Researcher: This site on the DUF1795 domain-containing protein mixes hydrophobic side chains with charged and polar ones, so a binder has to cover greasy surface without stranding groups that need water or a hydrogen bond.

The target sequence is MKSSTRDHVVAATHFVLGPSNFIVLRLPENWDLRLGRTPMDIDYTVFVDGVRWAQAGQASALLVDAKARRAIELTVRTARESVSPPKLLDAKPGSCRIGGHDAAYAIGSANFGLLKTKHYAVLHIAYRCEETQRSVDLRFMHKGPPEMLEGLLTSVERSRCH

The starting minibinder, 71 residues in three helices, is GRREHLERLDEILDEAVERVSDVVRKDGYDIDGVEFFLRNLVDDFAGESEDVVEEVMTEEAEWIIEYFRRQ

Computed backbone of the complex, before any changes:
Amino acid sequence: MKSSTRDHVVAATHFVLGPSNFIVLRLPENWDLRLGRTPMDIDYTVFVDGVRWAQAGQASALLVDAKARRAIELTVRTARESVSPPKLLDAKPGSCRIGGHDAAYAIGSANFGLLKTKHYAVLHIAYRCEETQRSVDLRFMHKGPPEMLEGLLTSVERSRCH
Amino acid sequence: GRREHLERLDEILDEAVERVSDVVRKDGYDIDGVEFFLRNLVDDFAGESEDVVEEVMTEEAEWIIEYFRRQ
């Protein structure tokens, strides 16, 4: 018997143009997603099935797993050609599917910050969608064990690129 | 200068994290994901004035406090 799930739209909102979607994540029912604010404009978009999708841009969100009492940061980046991959330490690569696409993933760690840097576990997933003419890069980050991010692969497999 | 700006941004970040910490931890949550979310927000707004960054961080910290109080 499968667990209940909900869809969460990851989007950025332009004052005049309205929302531009990056991905629709399917997460277990007890998870919440809070979109972050970003000053970044969406440079390019495409319409598919009446919905605007970001071909180049970035959106961030806080994922909250209320059952495990854990929060995870998500960043989604899109580009018309390619997204530069993160430089991960001790990266362990793999393959998965996401949004109906074959995708590459890596689990590793990274240092992040302005003046003060901190060490994070990272799950990075990347794929190309020709229907929306964009590359999509997902980065899940937390300070817990890297292997705890592996569970997200199953959850995101049923997400929609568009 | 740029270093002084970044130092002020780190202070704003530290203040926001401290403000939300008691509420998030009181509910038994690991704060690290919330801290990273706030850090990315400061990084995203690093090109804005310090007043704008402080206002955005205050508003987001207040939302986080309200969210976790309802948990």

Modeller: All structures and binding effects here are computational predictions, with no experimental measurements behind them.

Researcher: Does the D43V variant retain less affinity than the starting design?

Modeller: No, it is predicted to hold far more, and it becomes the working design. Asp43, in the binder's second helix, lies against target Phe112 and Leu114. Valine keeps both contacts and adds target Gly113. This hydrophobic patch probably suits it because covering a carboxylate there costs hydration without supplying a partner.

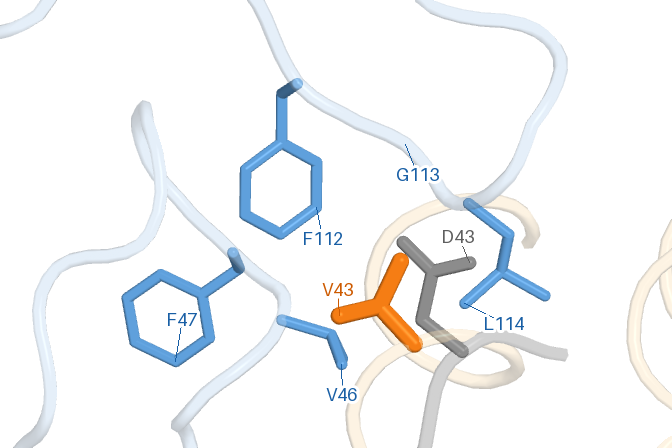
D43V near target Phe112, Gly113 and Leu114, with the old side chain gray, the new one orange and target residues blue. The close-ups each come from a single predicted structure, whose polar contacts are dashed; only those that persist from model to model count as bonds in the text.

Researcher: Tell me whether F37W/D44M affects binding.

Modeller: It seems to: predicted binding weakens greatly. In the second helix, Trp37 keeps the phenylalanine's contacts and adds target Ser60, while Met44 stays against target Pro39 but loses the aspartate's hydrogen bond to target Gln58. Either that loss or crowding by the larger ring could be responsible.

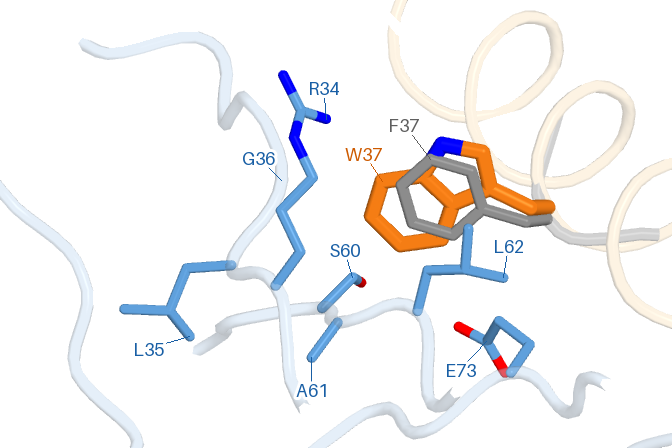
F37W near target Gly36, Ser60, Ala61, Leu62 and Glu73.

Researcher: How should D27A/N40S rank against the working design?

Modeller: Above it in predicted binding, so both substitutions carry forward. Binder position 27, in the first helix, bonds to target Arg69 through its backbone, which alanine preserves. Binder Ser40 keeps the asparagine's hydrogen bond to target Glu73 and adds one to Arg139, while giving up contact with Phe112. Neither substitution is tested alone, so the credit stays unassigned.

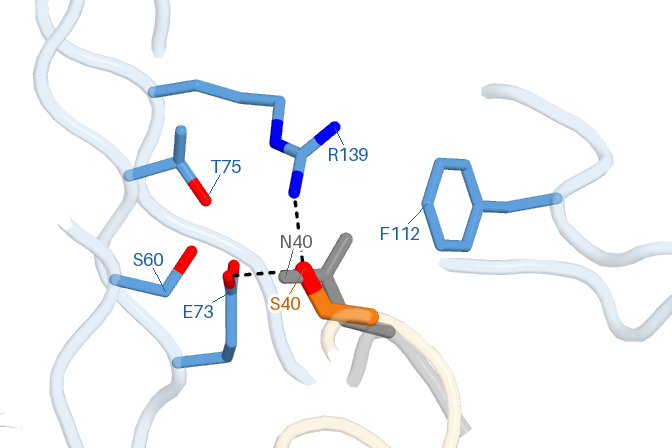
N40S near target Glu73, Phe112 and Arg139.

Researcher: Could you say whether Y29R is favourable for binding?

Modeller: No, it is predicted to be strongly unfavourable. Tyr29, in the loop after the binder's first helix, rests on target Val64, Arg69 and Arg70. Arginine keeps only Arg69, bringing like charges together, and binder Ala27 loses its backbone bond. Repulsion and lost packing are both plausible causes.

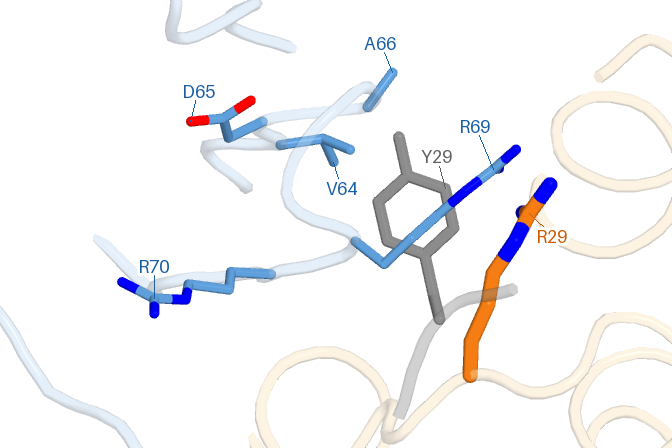
Y29R near target Val64, Arg69 and Arg70.

Researcher: Does the L6W/G28E candidate retain less affinity than the working design?

Modeller: Yes, far less is predicted. Glu28, in the binder's loop, forms a salt bridge with target Arg69, which glycine only grazed. But the pose shifts: Trp6 loses the leucine's hold on target Leu114 and Leu115, and its first-helix neighbours Arg3, Glu7 and Leu9 let go too. That loss seems to outweigh the new bridge, though either substitution could cause the shift.

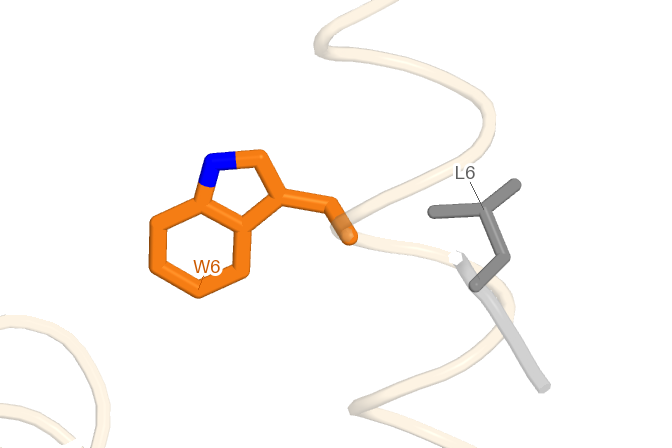
L6W, with the old binder laid onto the new pose.

Researcher: Tell me whether F45N affects binding.

Modeller: It doesn't appear to in the predictions, so binder Phe45 stays. Its ring, on the second helix, covers target Arg37, Thr38 and Pro39, whereas asparagine hardly reaches that loop. Those ring contacts apparently contribute little.

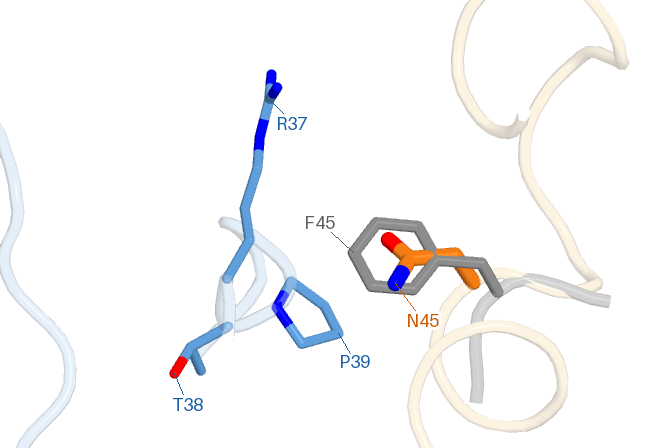
F45N near target Arg37, Thr38 and Pro39.

Researcher: How should Y29F/F36L rank against the working design?

Modeller: Far above it in predicted binding, and both substitutions are kept. Binder Phe29 holds target Val64, Arg69 and Arg70 without the tyrosine's hydroxyl. In the second helix, Leu36 retains target Glu73, Tyr120 and Met141 and adds Phe112 and His142. Binder Ser40 also gains hydrogen bonds to target Ser60 and Thr75. The smaller leucine may let the helix settle better, but the gain belongs to the pair.

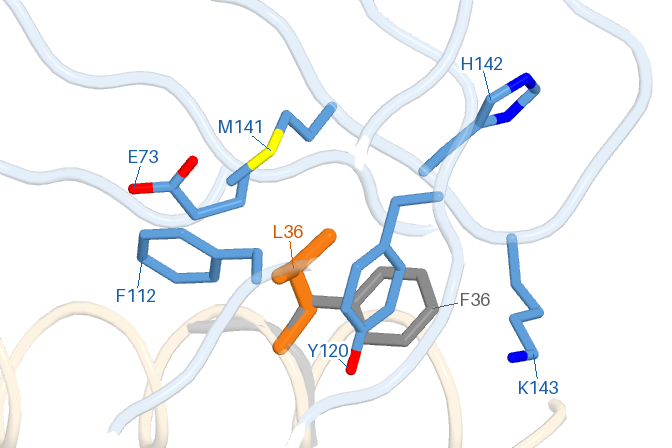
F36L near target Glu73, Phe112, Tyr120, Met141 and His142.

Researcher: Is E35N/V42F a favourable change?

Modeller: No, it is unfavourable for predicted binding. Both sit in the second helix. Asn35 loses the glutamate's salt bridge and most of its contact with target Lys118. Phe42 meets target Leu114 as valine did, but binder Arg3, Leu9 and Asp10 lose contacts with that leucine or its neighbour Leu115. The ring may crowd the first helix, though the loss at Lys118 could also matter.

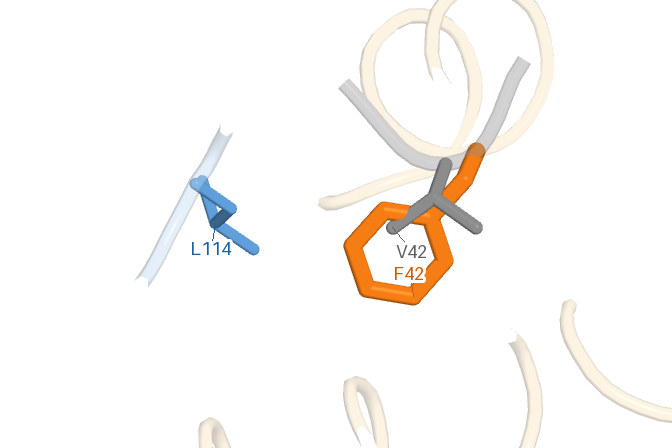
V42F near target Leu114.

Researcher: Does L6F/F37Y retain less affinity than the working design?

Modeller: No, it is predicted to retain about the same, and is not adopted. Binder Phe6 still reaches target Leu114 and Leu115, and binder Tyr37 still covers target Gly36, Ala61 and Leu62. Contacts elsewhere are both gained and lost. These rings seem tolerable because they preserve the local packing.

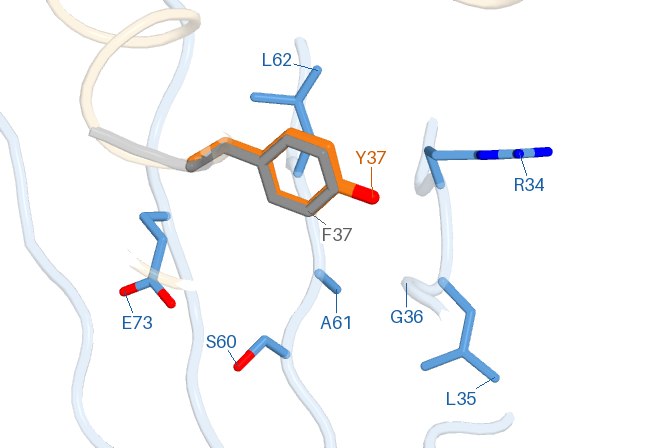
F37Y near target Gly36, Ala61 and Leu62.

Researcher: Tell me whether F29V/E35Y affects binding.

Modeller: It seems to: modelled binding weakens. Binder Val29 touches target Arg69 but no longer Val64 or Arg70, and binder Tyr35 leaves target Lys118 for Tyr120. Valine is probably too short to replace the ring, although the two effects cannot be separated.

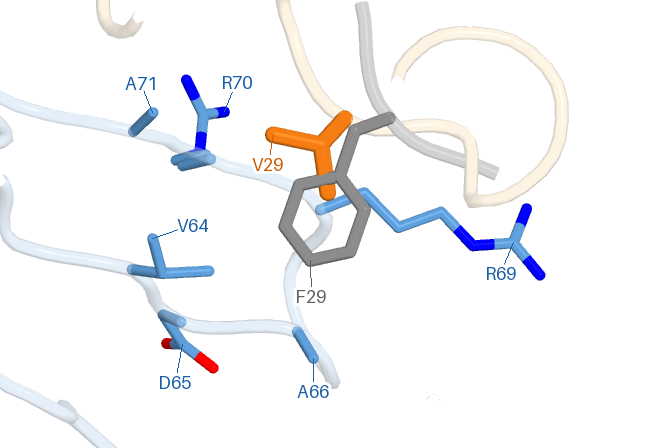
F29V near target Val64, Arg69 and Arg70.

Researcher: Where does F29D/E59W rank against the working design?

Modeller: Far below it in predicted binding. This candidate has no reliable placement on the target, so its contacts cannot be read. It removes the binder's ring beside target Val64 and the third-helix carboxylate that pairs with target Arg37. The other position 29 variants make the missing ring a reasonable suspect.

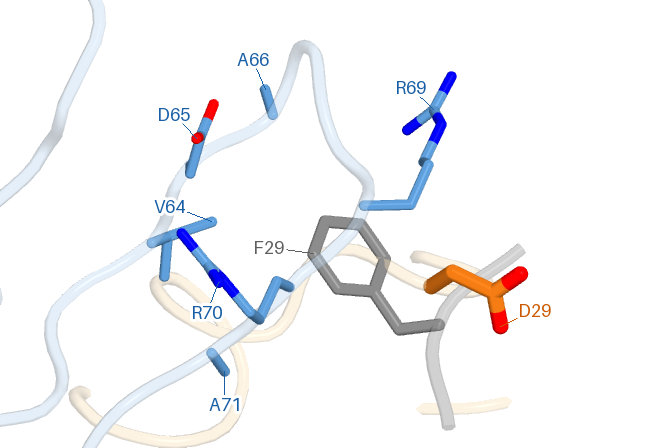
F29D laid onto the earlier design's pose, near target Val64, Arg69 and Arg70.

Researcher: Could you say whether R3F/A27Q is favourable?

Modeller: It is neutral for predicted binding, so neither substitution is kept. In the first helix, Phe3 leans on target Leu115 as arginine did, and Gln27 keeps the bond to target Arg69. That bond uses the binder's backbone, which may explain why it survives different side chains.

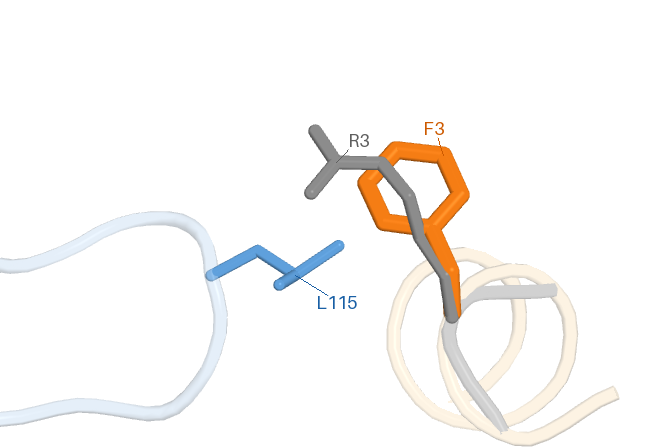
R3F near target Leu115.

Researcher: Does S40N/W63A retain less affinity than the working design?

Modeller: No, computed affinity is about the same, and the working design stands. Binder Asn40 bonds to target Ser60 and Glu73 like serine, exchanging Thr75 for Arg139. In the third helix, Ala63 gives up nearly all the tryptophan's contact with target Arg34 and Leu62. Unless the effects cancel, neither serine nor tryptophan is essential, which cautions against crediting serine for the D27A/N40S gain.

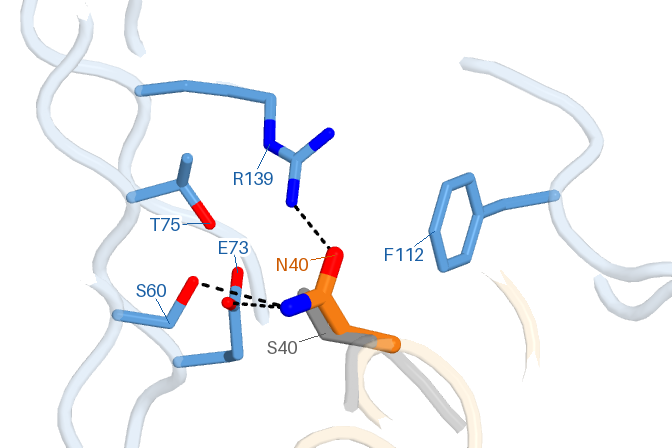
S40N near target Ser60, Glu73, Thr75 and Arg139.

Researcher: Tell me whether E35Q affects binding.

Modeller: It doesn't appear to change predicted binding, and binder Glu35 stays. Glutamine loses the salt bridge but still lies along target Lys118. Reach may matter more than charge here: asparagine and tyrosine both lose that packing, though each comes with a second substitution.

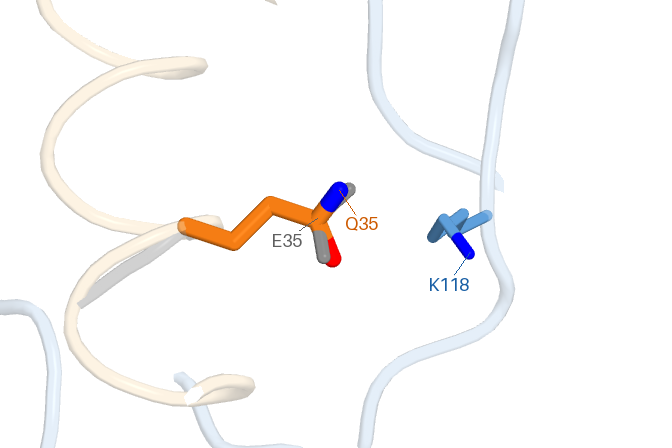
E35Q near target Lys118.

Researcher: How should V56Y/W63Y rank against the working design?

Modeller: Level with it in predicted binding, so it is set aside. On the third helix, Tyr56 contacts target Arg37 as valine did, while Tyr63 keeps target Arg34 and loses Leu62. This part of the binder seems tolerant of changes in size.

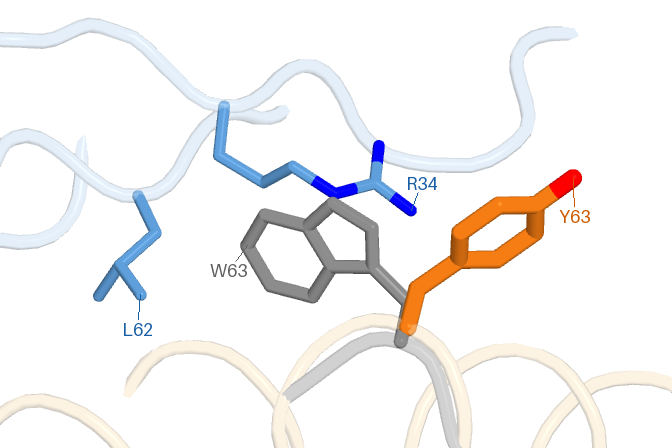
W63Y near target Arg34 and Leu62.

Researcher: Is E59Y a favourable change for binding?

Modeller: It is predicted to be neither favourable nor harmful, and is not carried forward. Binder Tyr59 replaces the salt bridge to target Arg37 with packing against the same residue. The bridge looks replaceable, which points further toward position 29 as the trouble in F29D/E59W.

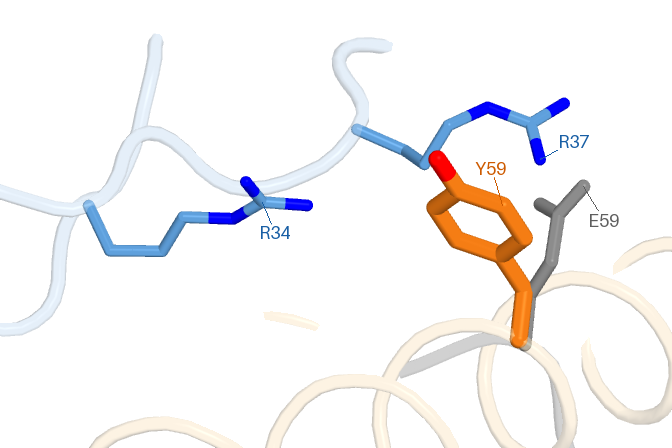
E59Y near target Arg34 and Arg37.

Researcher: Which design is best overall?

Modeller: The one carrying D27A/Y29F/F36L/N40S/D43V. It is predicted to bind far better than the start, with a confidently modelled interface.

Its sequence is GRREHLERLDEILDEAVERVSDVVRKAGFDIDGVELFLRSLVVDFAGESEDVVEEVMTEEAEWIIEYFRRQ

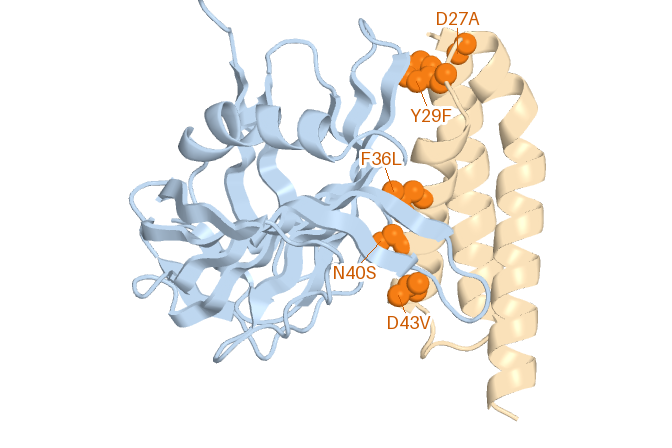
The whole final complex, with the target pale blue, the binder pale orange and side chains that differ from the start as orange spheres.

Researcher: What does this target want from a binder?

Modeller: The predictions favour an interface carried by the second helix and the loop before it. The clearest preference is valine over aspartate at binder position 43, against target Phe112 and Leu114. They also favour an aromatic ring at binder position 29, spanning target Val64, Arg69 and Arg70, with phenylalanine there and leucine at 36 the best pairing tried.

Around these, the favoured binder has leucine or phenylalanine at 6, phenylalanine or tyrosine at 37, glutamate or glutamine at 35, and a small hydrogen-bonding residue at 40 facing target Glu73. Binder positions 3, 45, 56, 59 and 63 tolerate the substitutions tried.

The predictions argue against charged or short side chains at binder position 29, and against changes that loosen the first helix from target Leu114 and Leu115. F37W/D44M is also best avoided, although which half does the harm is unresolved.